# Reading a nanobody interface on a TipAS domain, mutant by mutant

The surface this nanobody covers is made of helices and adjoining glycine-rich loops, with a mix of charged side chains, histidines and other aromatic rings. It belongs to the target, a TipAS antibiotic-recognition domain-containing protein from Calidithermus.

Target sequence: MKPLDELFREAGEAHHRAFAHAGGDDPQWPRWYAEYLHPRLQAYARRPLGREELAEWLARMGREVQGPGWPAQYARRFSEEYGRE

Starting nanobody: QVQLQESGGGLVQPGGSLRLSCIASGRISSTYRIGWFRQVPGKERTFVSGILISDDSTYYVNSVKGRFTISRDRAKNTVYLQMNSLKPEDTAVYYCAAKDFPQRSSYWGQGTQVTVSS

This is the structural model for those sequences.
Amino acid sequence: MKPLDELFREAGEAHHRAFAHAGGDDPQWPRWYAEYLHPRLQAYARRPLGREELAEWLARMGREVQGPGWPAQYARRFSEEYGRE
Amino acid sequence: QVQLQESGGGLVQPGGSLRLSCIASGRISSTYRIGWFRQVPGKERTFVSGILISDDSTYYVNSVKGRFTISRDRAKNTVYLQMNSLKPEDTAVYYCAAKDFPQRSSYWGQGTQVTVSS
Repeated sequence: MKPLDELFREAGEAHHRAFAHAGGDDPQWPRWYAEYLHPRLQAYARRPLGREELAEWLARMGREVQGPGWPAQYARRFSEEYGRE
Repeated sequence: QVQLQESGGGLVQPGGSLRLSCIASGRISSTYRIGWFRQVPGKERTFVSGILISDDSTYYVNSVKGRFTISRDRAKNTVYLQMNSLKPEDTAVYYCAAKDFPQRSSYWGQGTQVTVSS
């Protein structure tokens, strides 16, 4: 099972490829990330996560976490909030 | 923080070439895209070309494909835009930017003027 921070980093890289020619912002990025991550995050969570809940969590992370270390921070916060005990 | 500094702009004739450089300092992670945008007075900045830090994949707006080449020198932490077959419509201020989508802000350089005129 790959480390959670690698999974979040992969989501970012996949998003860049999907929006390569847009050149800029995607204000709907939390929804896009949620679609990518939803099937991939279930094994890390103590309970099933819905796409809407994940998108709302991602939007909150975007507001609260800054800097190039965000994948590790998202992984830590995800484990704290949703991970197994 | 990321700081970006552009150089290499100037005046050239149609059909000429220029090479822009963007020196990045500070911490850059694999989730960043570094790219070039350009701005004509009175208009918004528009995307020109970008490169993914993770695997050096490159992207271009259609109007510059085949004429512009973006590349990176990892050792110098520098991104280049080789601009060939320049046209008057390429005249603009060119900005280097670093972007990571989960981040609310982008980092921008100061801009470098490119003028294509006879």

Numbering runs sequentially along each chain and follows no antibody scheme. All structures and binding effects here are computed, so experiments might tell a different story. Each mutant is made from, and compared with, the parent, meaning the best design so far.

## 1. T to K at position 31

The first mutation puts a long, positive side chain into CDR1. The starting nanobody has no reliable placement on the target, so its T31 has no assignable contacts.

Predicted affinity decreases, and T31 stays. The mutant cannot be placed reliably either, which leaves the loss without a structural explanation.

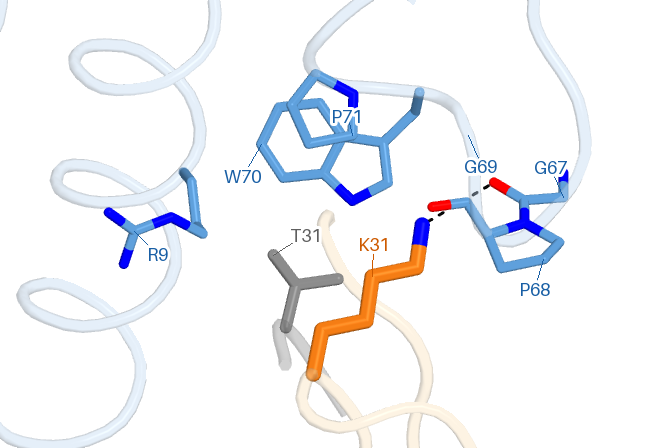
T to K at position 31, with the old side chain in gray, the new one in orange, and target residues including R9, P68 and W70 in blue. The close-ups each come from a single predicted structure, whose polar contacts are dashed; some don't hold up in repeat predictions, and the text doesn't count them.

## 2. S to G at position 54

This mutation removes a small polar side chain from CDR2. What the serine touches in the parent is unknown.

The change is predicted to be neutral and is not kept. With the binding mode still unresolved, it says little about what this position prefers.

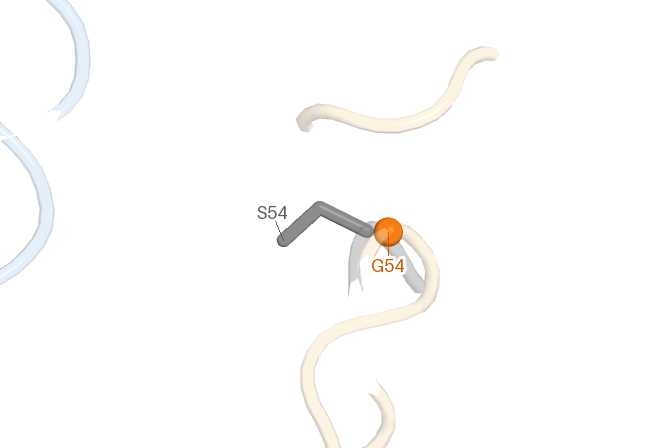
S to G at position 54, with the parent laid onto the mutant's pose and no target residue near enough to draw.

## 3. F to R at position 101

In CDR3, an aromatic residue with no established partners gives way to a flexible, charged one.

Predicted affinity is essentially unchanged, so the parent stands. The mutant also lacks a dependable pose, and neither large side chain shows an advantage over the other.

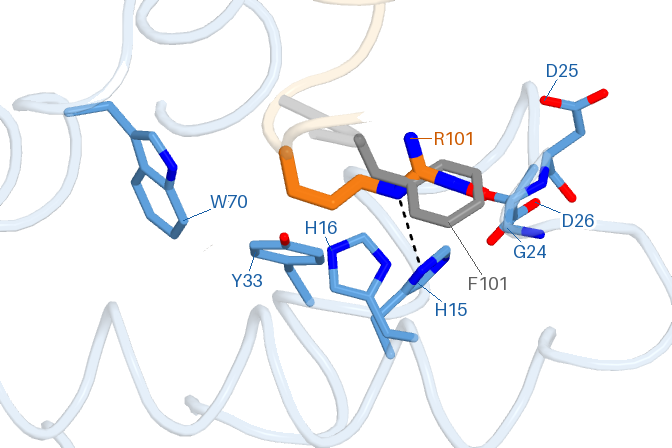
F to R at position 101, with target residues including H15, H16, D25 and W70.

## 4. S to T at position 29, Y to F at position 32, F to S at position 101

CDR1 gains a methyl group and loses a hydroxyl, while CDR3 trades a ring for a small polar side chain. None of the old residues has defined contacts.

The calculation strongly favors this mutant, which becomes the parent with all three mutations.

A clear pose now emerges. The binder's S101 lies against target G12 and H16, hydrogen-bonds to target H15 and Y33, and uses its backbone to bond to target H16 and W70. In CDR1, T29 grazes target P68, and F32 grazes target H16 and P68. Serine plausibly fits a tight polar site, but the gain cannot be assigned to any single mutation.

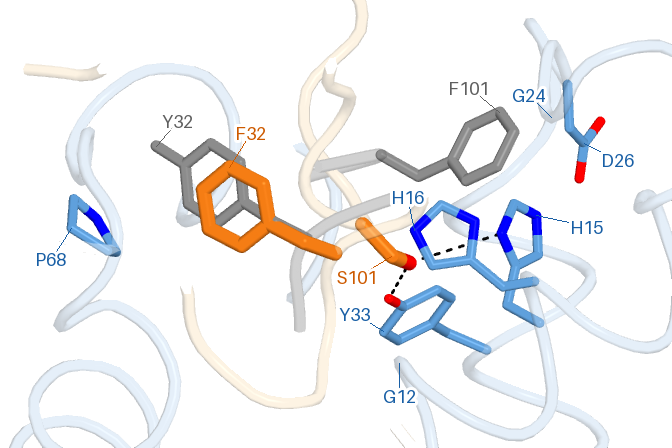
F to S at position 101 and Y to F at position 32, with target residues including G12, H15, H16, Y33 and P68.

## 5. P to N at position 102

The proline in CDR3 rests against the aromatic rings of target W29, Y33 and W70. Asparagine is more polar and frees the backbone.

This mutation is predicted to be deleterious, and proline stays.

The asparagine keeps only the packing on target W70. The binder's S101 loses its hydrogen bond to target H15, although its R104 gains one to the backbone of target G62. Proline probably both complements the aromatic cluster and holds the neighboring serine in place.

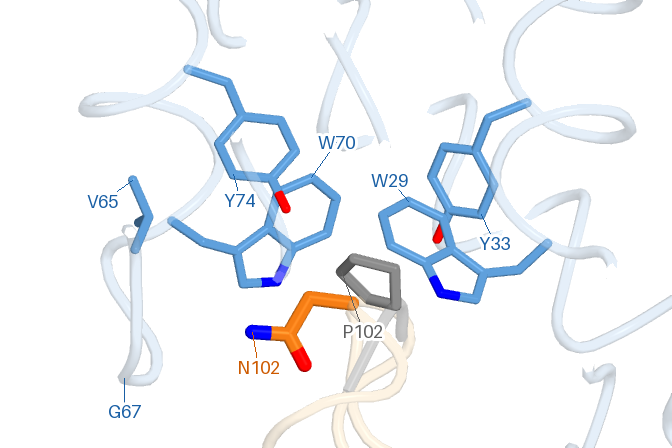
P to N at position 102, with target residues including W29, Y33 and W70.

## 6. S to Y at position 101

The parent's serine sits on target G12 and H16, with hydrogen bonds to target H15 and Y33. Tyrosine also offers a hydroxyl, but at the end of a ring.

Predicted affinity decreases sharply, and the mutant is dropped.

The tyrosine reaches the target loop, bonding to the backbone of G24, D25 and D26 and to the D25 side chain. The serine's bonds to target H15 and Y33 disappear, as does the backbone bond from binder K99 to target H16. New hydrogen bonds apparently cannot make up for the network they displace.

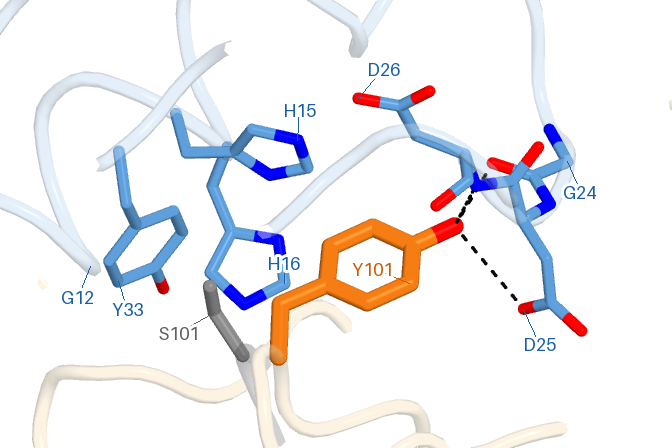
S to Y at position 101, with target residues including H15, H16, G24 and D25.

## 7. R to P at position 104

This CDR3 arginine only brushes target W29. Proline removes its charge and restricts the backbone.

Predicted affinity increases, and the mutation is carried forward.

The proline itself makes only marginal contact with target D25, while the binder's R33 gains a hydrogen bond to the backbone of target G23. The benefit may be indirect, with a stiffer CDR3 favoring the bound shape.

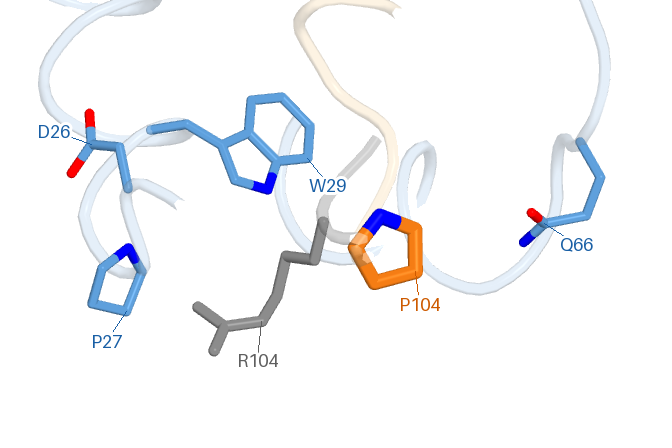
R to P at position 104, with target D26, P27, W29 and Q66.

## 8. T to Y at position 29, F to Y at position 32, S to W at position 101

All three side chains grow. The parent's T29 and F32 lie lightly against target P68, and its S101 bonds to target G12, H15, H16 and Y33.

The combination is strongly disfavored by the calculation and is set aside.

The nanobody shifts on the target. Its Y29 packs against target P68, its Y32 has no lasting contact, and its W101 leans on target H15, H16 and Y33 without the serine's side-chain bonds. Crowding at position 101 would agree with mutant 6, though the CDR1 mutations may contribute.

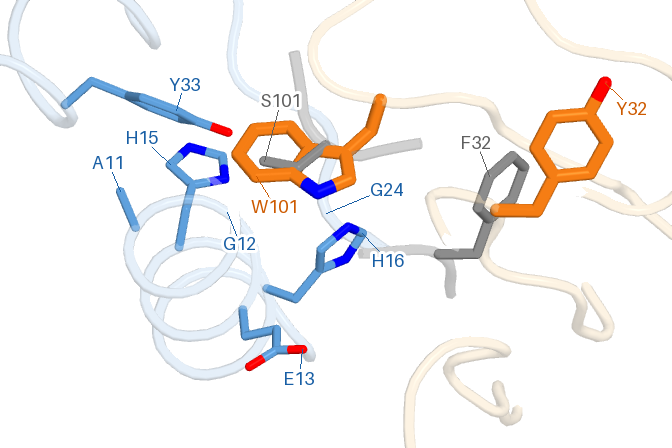
S to W at position 101 and F to Y at position 32, with target residues including G12, H15, H16 and Y33.

## 9. S to I at position 54

In the current parent, this CDR2 serine rests against target E13. Isoleucine is larger, branched and nonpolar.

A large decrease in predicted affinity follows, so serine remains.

Isoleucine touches the same glutamate, and the contacts do not explain the loss. One possibility is that nonpolar bulk shields the charge from water, a cost glycine would not have imposed in mutant 2.

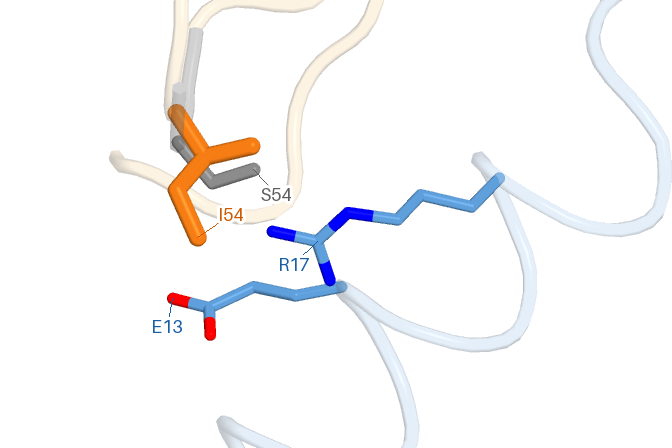
S to I at position 54, with target E13 and R17.

## 10. T to D at position 29, S to N at position 30, L to V at position 52

In CDR1, T29 skims target P68 and S30 hydrogen-bonds to target E13. In CDR2, L52 covers target H16 and R17.

Together the mutations are predicted to be highly deleterious, and none is kept.

The mutant can no longer be placed with confidence. An added negative charge, a disturbed hydrogen bond or a shorter hydrophobic reach could each matter, but their effects cannot be separated.

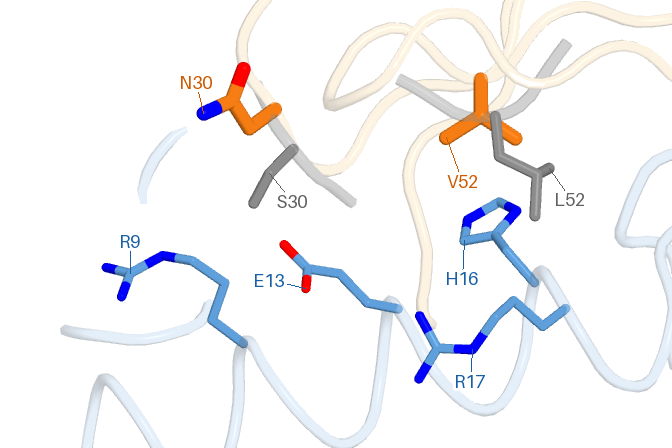
L to V at position 52 and S to N at position 30, with target R9, E13, H16 and R17.

## 11. P to E at position 102

Glutamate replaces the CDR3 proline that nestles among target W29, Y33 and W70.

Predicted affinity decreases steeply, leaving the parent in place.

No trustworthy pose remains to inspect. Taken with the asparagine mutant, the result suggests that this aromatic patch prefers a rigid, nonpolar partner, and that burying a charge there is especially costly.

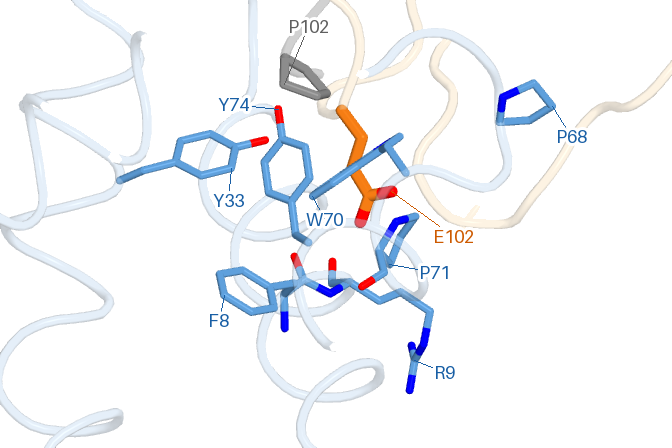
P to E at position 102, with the mutant laid onto the parent's pose and target residues including Y33, W70 and Y74.

## 12. K to Y at position 99

The CDR3 lysine lies against target D25, and its backbone hydrogen-bonds to target H16. Tyrosine substitutes a neutral ring.

The calculation heavily disfavors the mutation, and lysine is retained.

The mutant's placement is too uncertain to give contacts. Losing a positive charge beside an aspartate may hurt, as may forcing a stiff ring into space suited to a flexible chain.

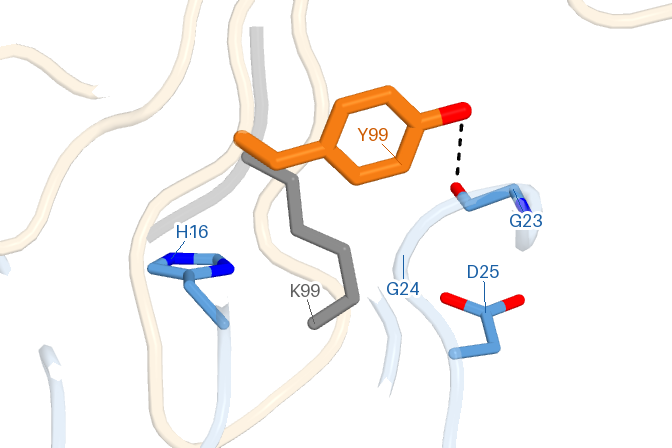
K to Y at position 99, with target H16, G23, G24 and D25.

## 13. R to A at position 33

The binder's R33, in CDR1, stretches across target H16 and G23 and bonds to the G23 backbone. Alanine cuts it back to a methyl group.

This truncation is predicted to be strongly deleterious and is discarded.

Alanine reaches only target H16. Elsewhere, binder F37 loses contact with target G23, binder K99 stops packing against target D25, and binder S101 loses its bond to target G12. The short side chain probably leaves a gap that loosens its surroundings.

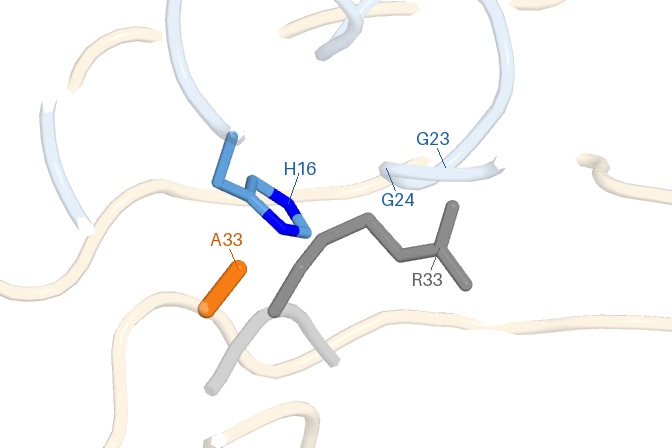
R to A at position 33, with target H16, G23 and G24.

## 14. S to Y at position 30, F to L at position 32, S to R at position 101

The parent's S30 bonds to target E13, its F32 just reaches target H16 and P68, and its S101 holds the polar network around target H15.

Predicted affinity decreases greatly, and the parent is unchanged.

In a shifted pose, binder Y30 bonds to target R9, and binder L32 finds no stable partner. The new arginine bonds to target Q66 and lies on target W70, away from the serine's partners. This again fits a size limit at position 101, without isolating it.

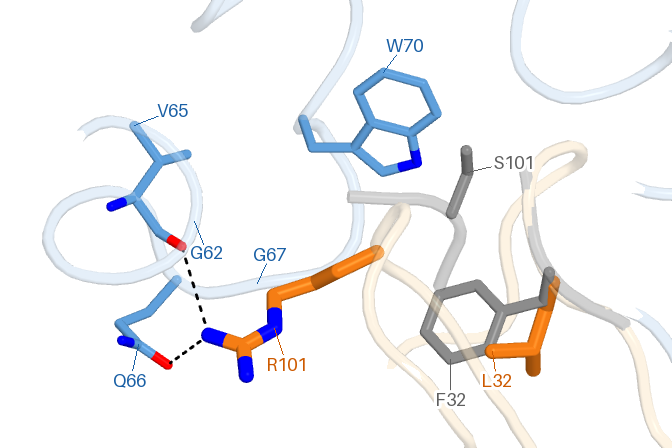
S to R at position 101 and F to L at position 32, with the parent laid onto the mutant's pose and target residues including Q66 and W70.

## 15. R to L at position 33

Leucine, medium-sized and nonpolar, replaces the CDR1 arginine that covers target H16 and G23 and bonds to the G23 backbone.

The mutation is predicted to be beneficial, and this mutant becomes the parent.

Leucine gives up the hydrogen bond but keeps the packing and extends it to target A20. The binder's S30, F32 and L52 gain packing on target E13, P68 and A20, respectively, while its K99 loses packing on target D25. Set beside alanine, this suggests that filling the space matters more here than charge or hydrogen bonding.

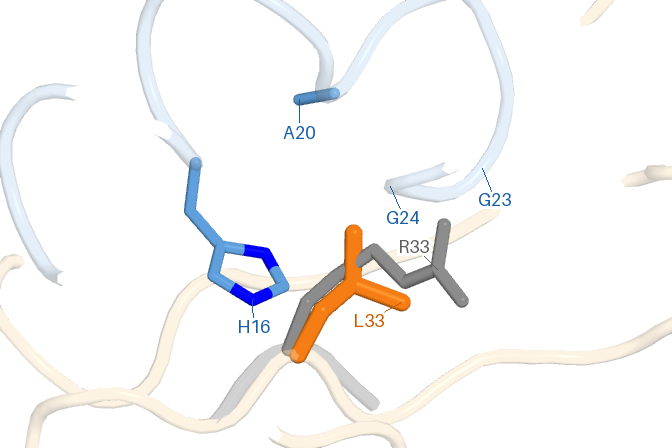
R to L at position 33, with target H16, A20, G23 and G24.

## 16. Y to E at position 107

This tyrosine at the end of CDR3 has only glancing contact with target G67 and P68. Glutamate exchanges its ring for a negative charge.

The calculation rates the mutation as neutral, and it is not adopted.

Glutamate makes no persistent contact, as might be expected at a tolerant edge. The binder's K99 loses a salt bridge to target D25 and gains packing on target G24, with little net predicted effect.

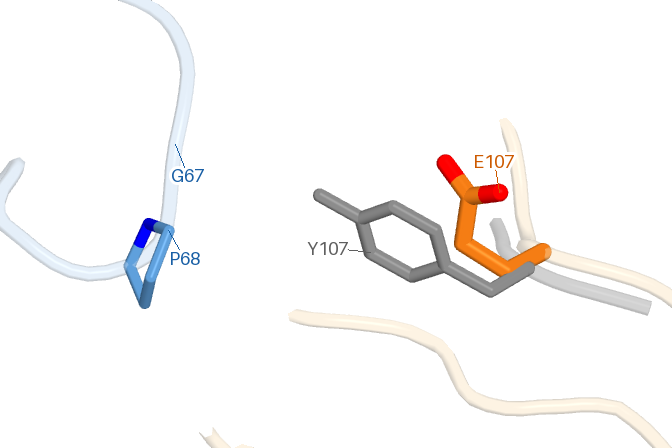
Y to E at position 107, with target G67 and P68.

## The resulting design

The best design is mutant 15, with a confidently modelled interface and a predicted affinity far above that of the start. It carries S to T at position 29, Y to F at position 32, R to L at position 33, F to S at position 101 and R to P at position 104.

Final nanobody: QVQLQESGGGLVQPGGSLRLSCIASGRITSTFLIGWFRQVPGKERTFVSGILISDDSTYYVNSVKGRFTISRDRAKNTVYLQMNSLKPEDTAVYYCAAKDSPQPSSYWGQGTQVTVSS

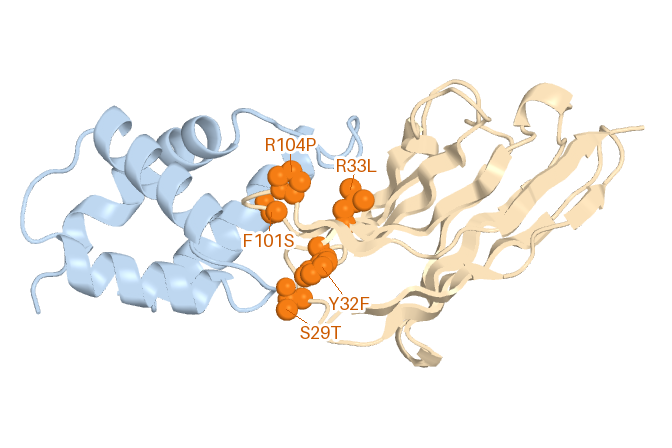
The final complex, with the target in pale blue, the binder in pale orange and side chains that differ from the start as orange spheres.

## What this target wants from a binder

The predictions favor a compact CDR3 core: serine at binder position 101, hydrogen-bonding among target G12, H15, H16 and Y33, and proline at 102 against target W29, Y33 and W70. Proline is also favored at 104, perhaps for loop shape.

Around target H16, A20 and G23, they favor nonpolar side chains long enough to fill the space, with leucine at binder position 33 supported by leucine at 52. Lysine at 99 faces target D25, and serines at 30 and 54 meet target E13. Threonine at 31 links target R9, G12, H16 and W70.

The calculations argue against bulk at 101, asparagine or glutamate at 102, truncation at 33, tyrosine at 99 and a branched hydrophobe at 54. Above all, they favor preserving the snug central fit over gaining new hydrogen bonds at its expense.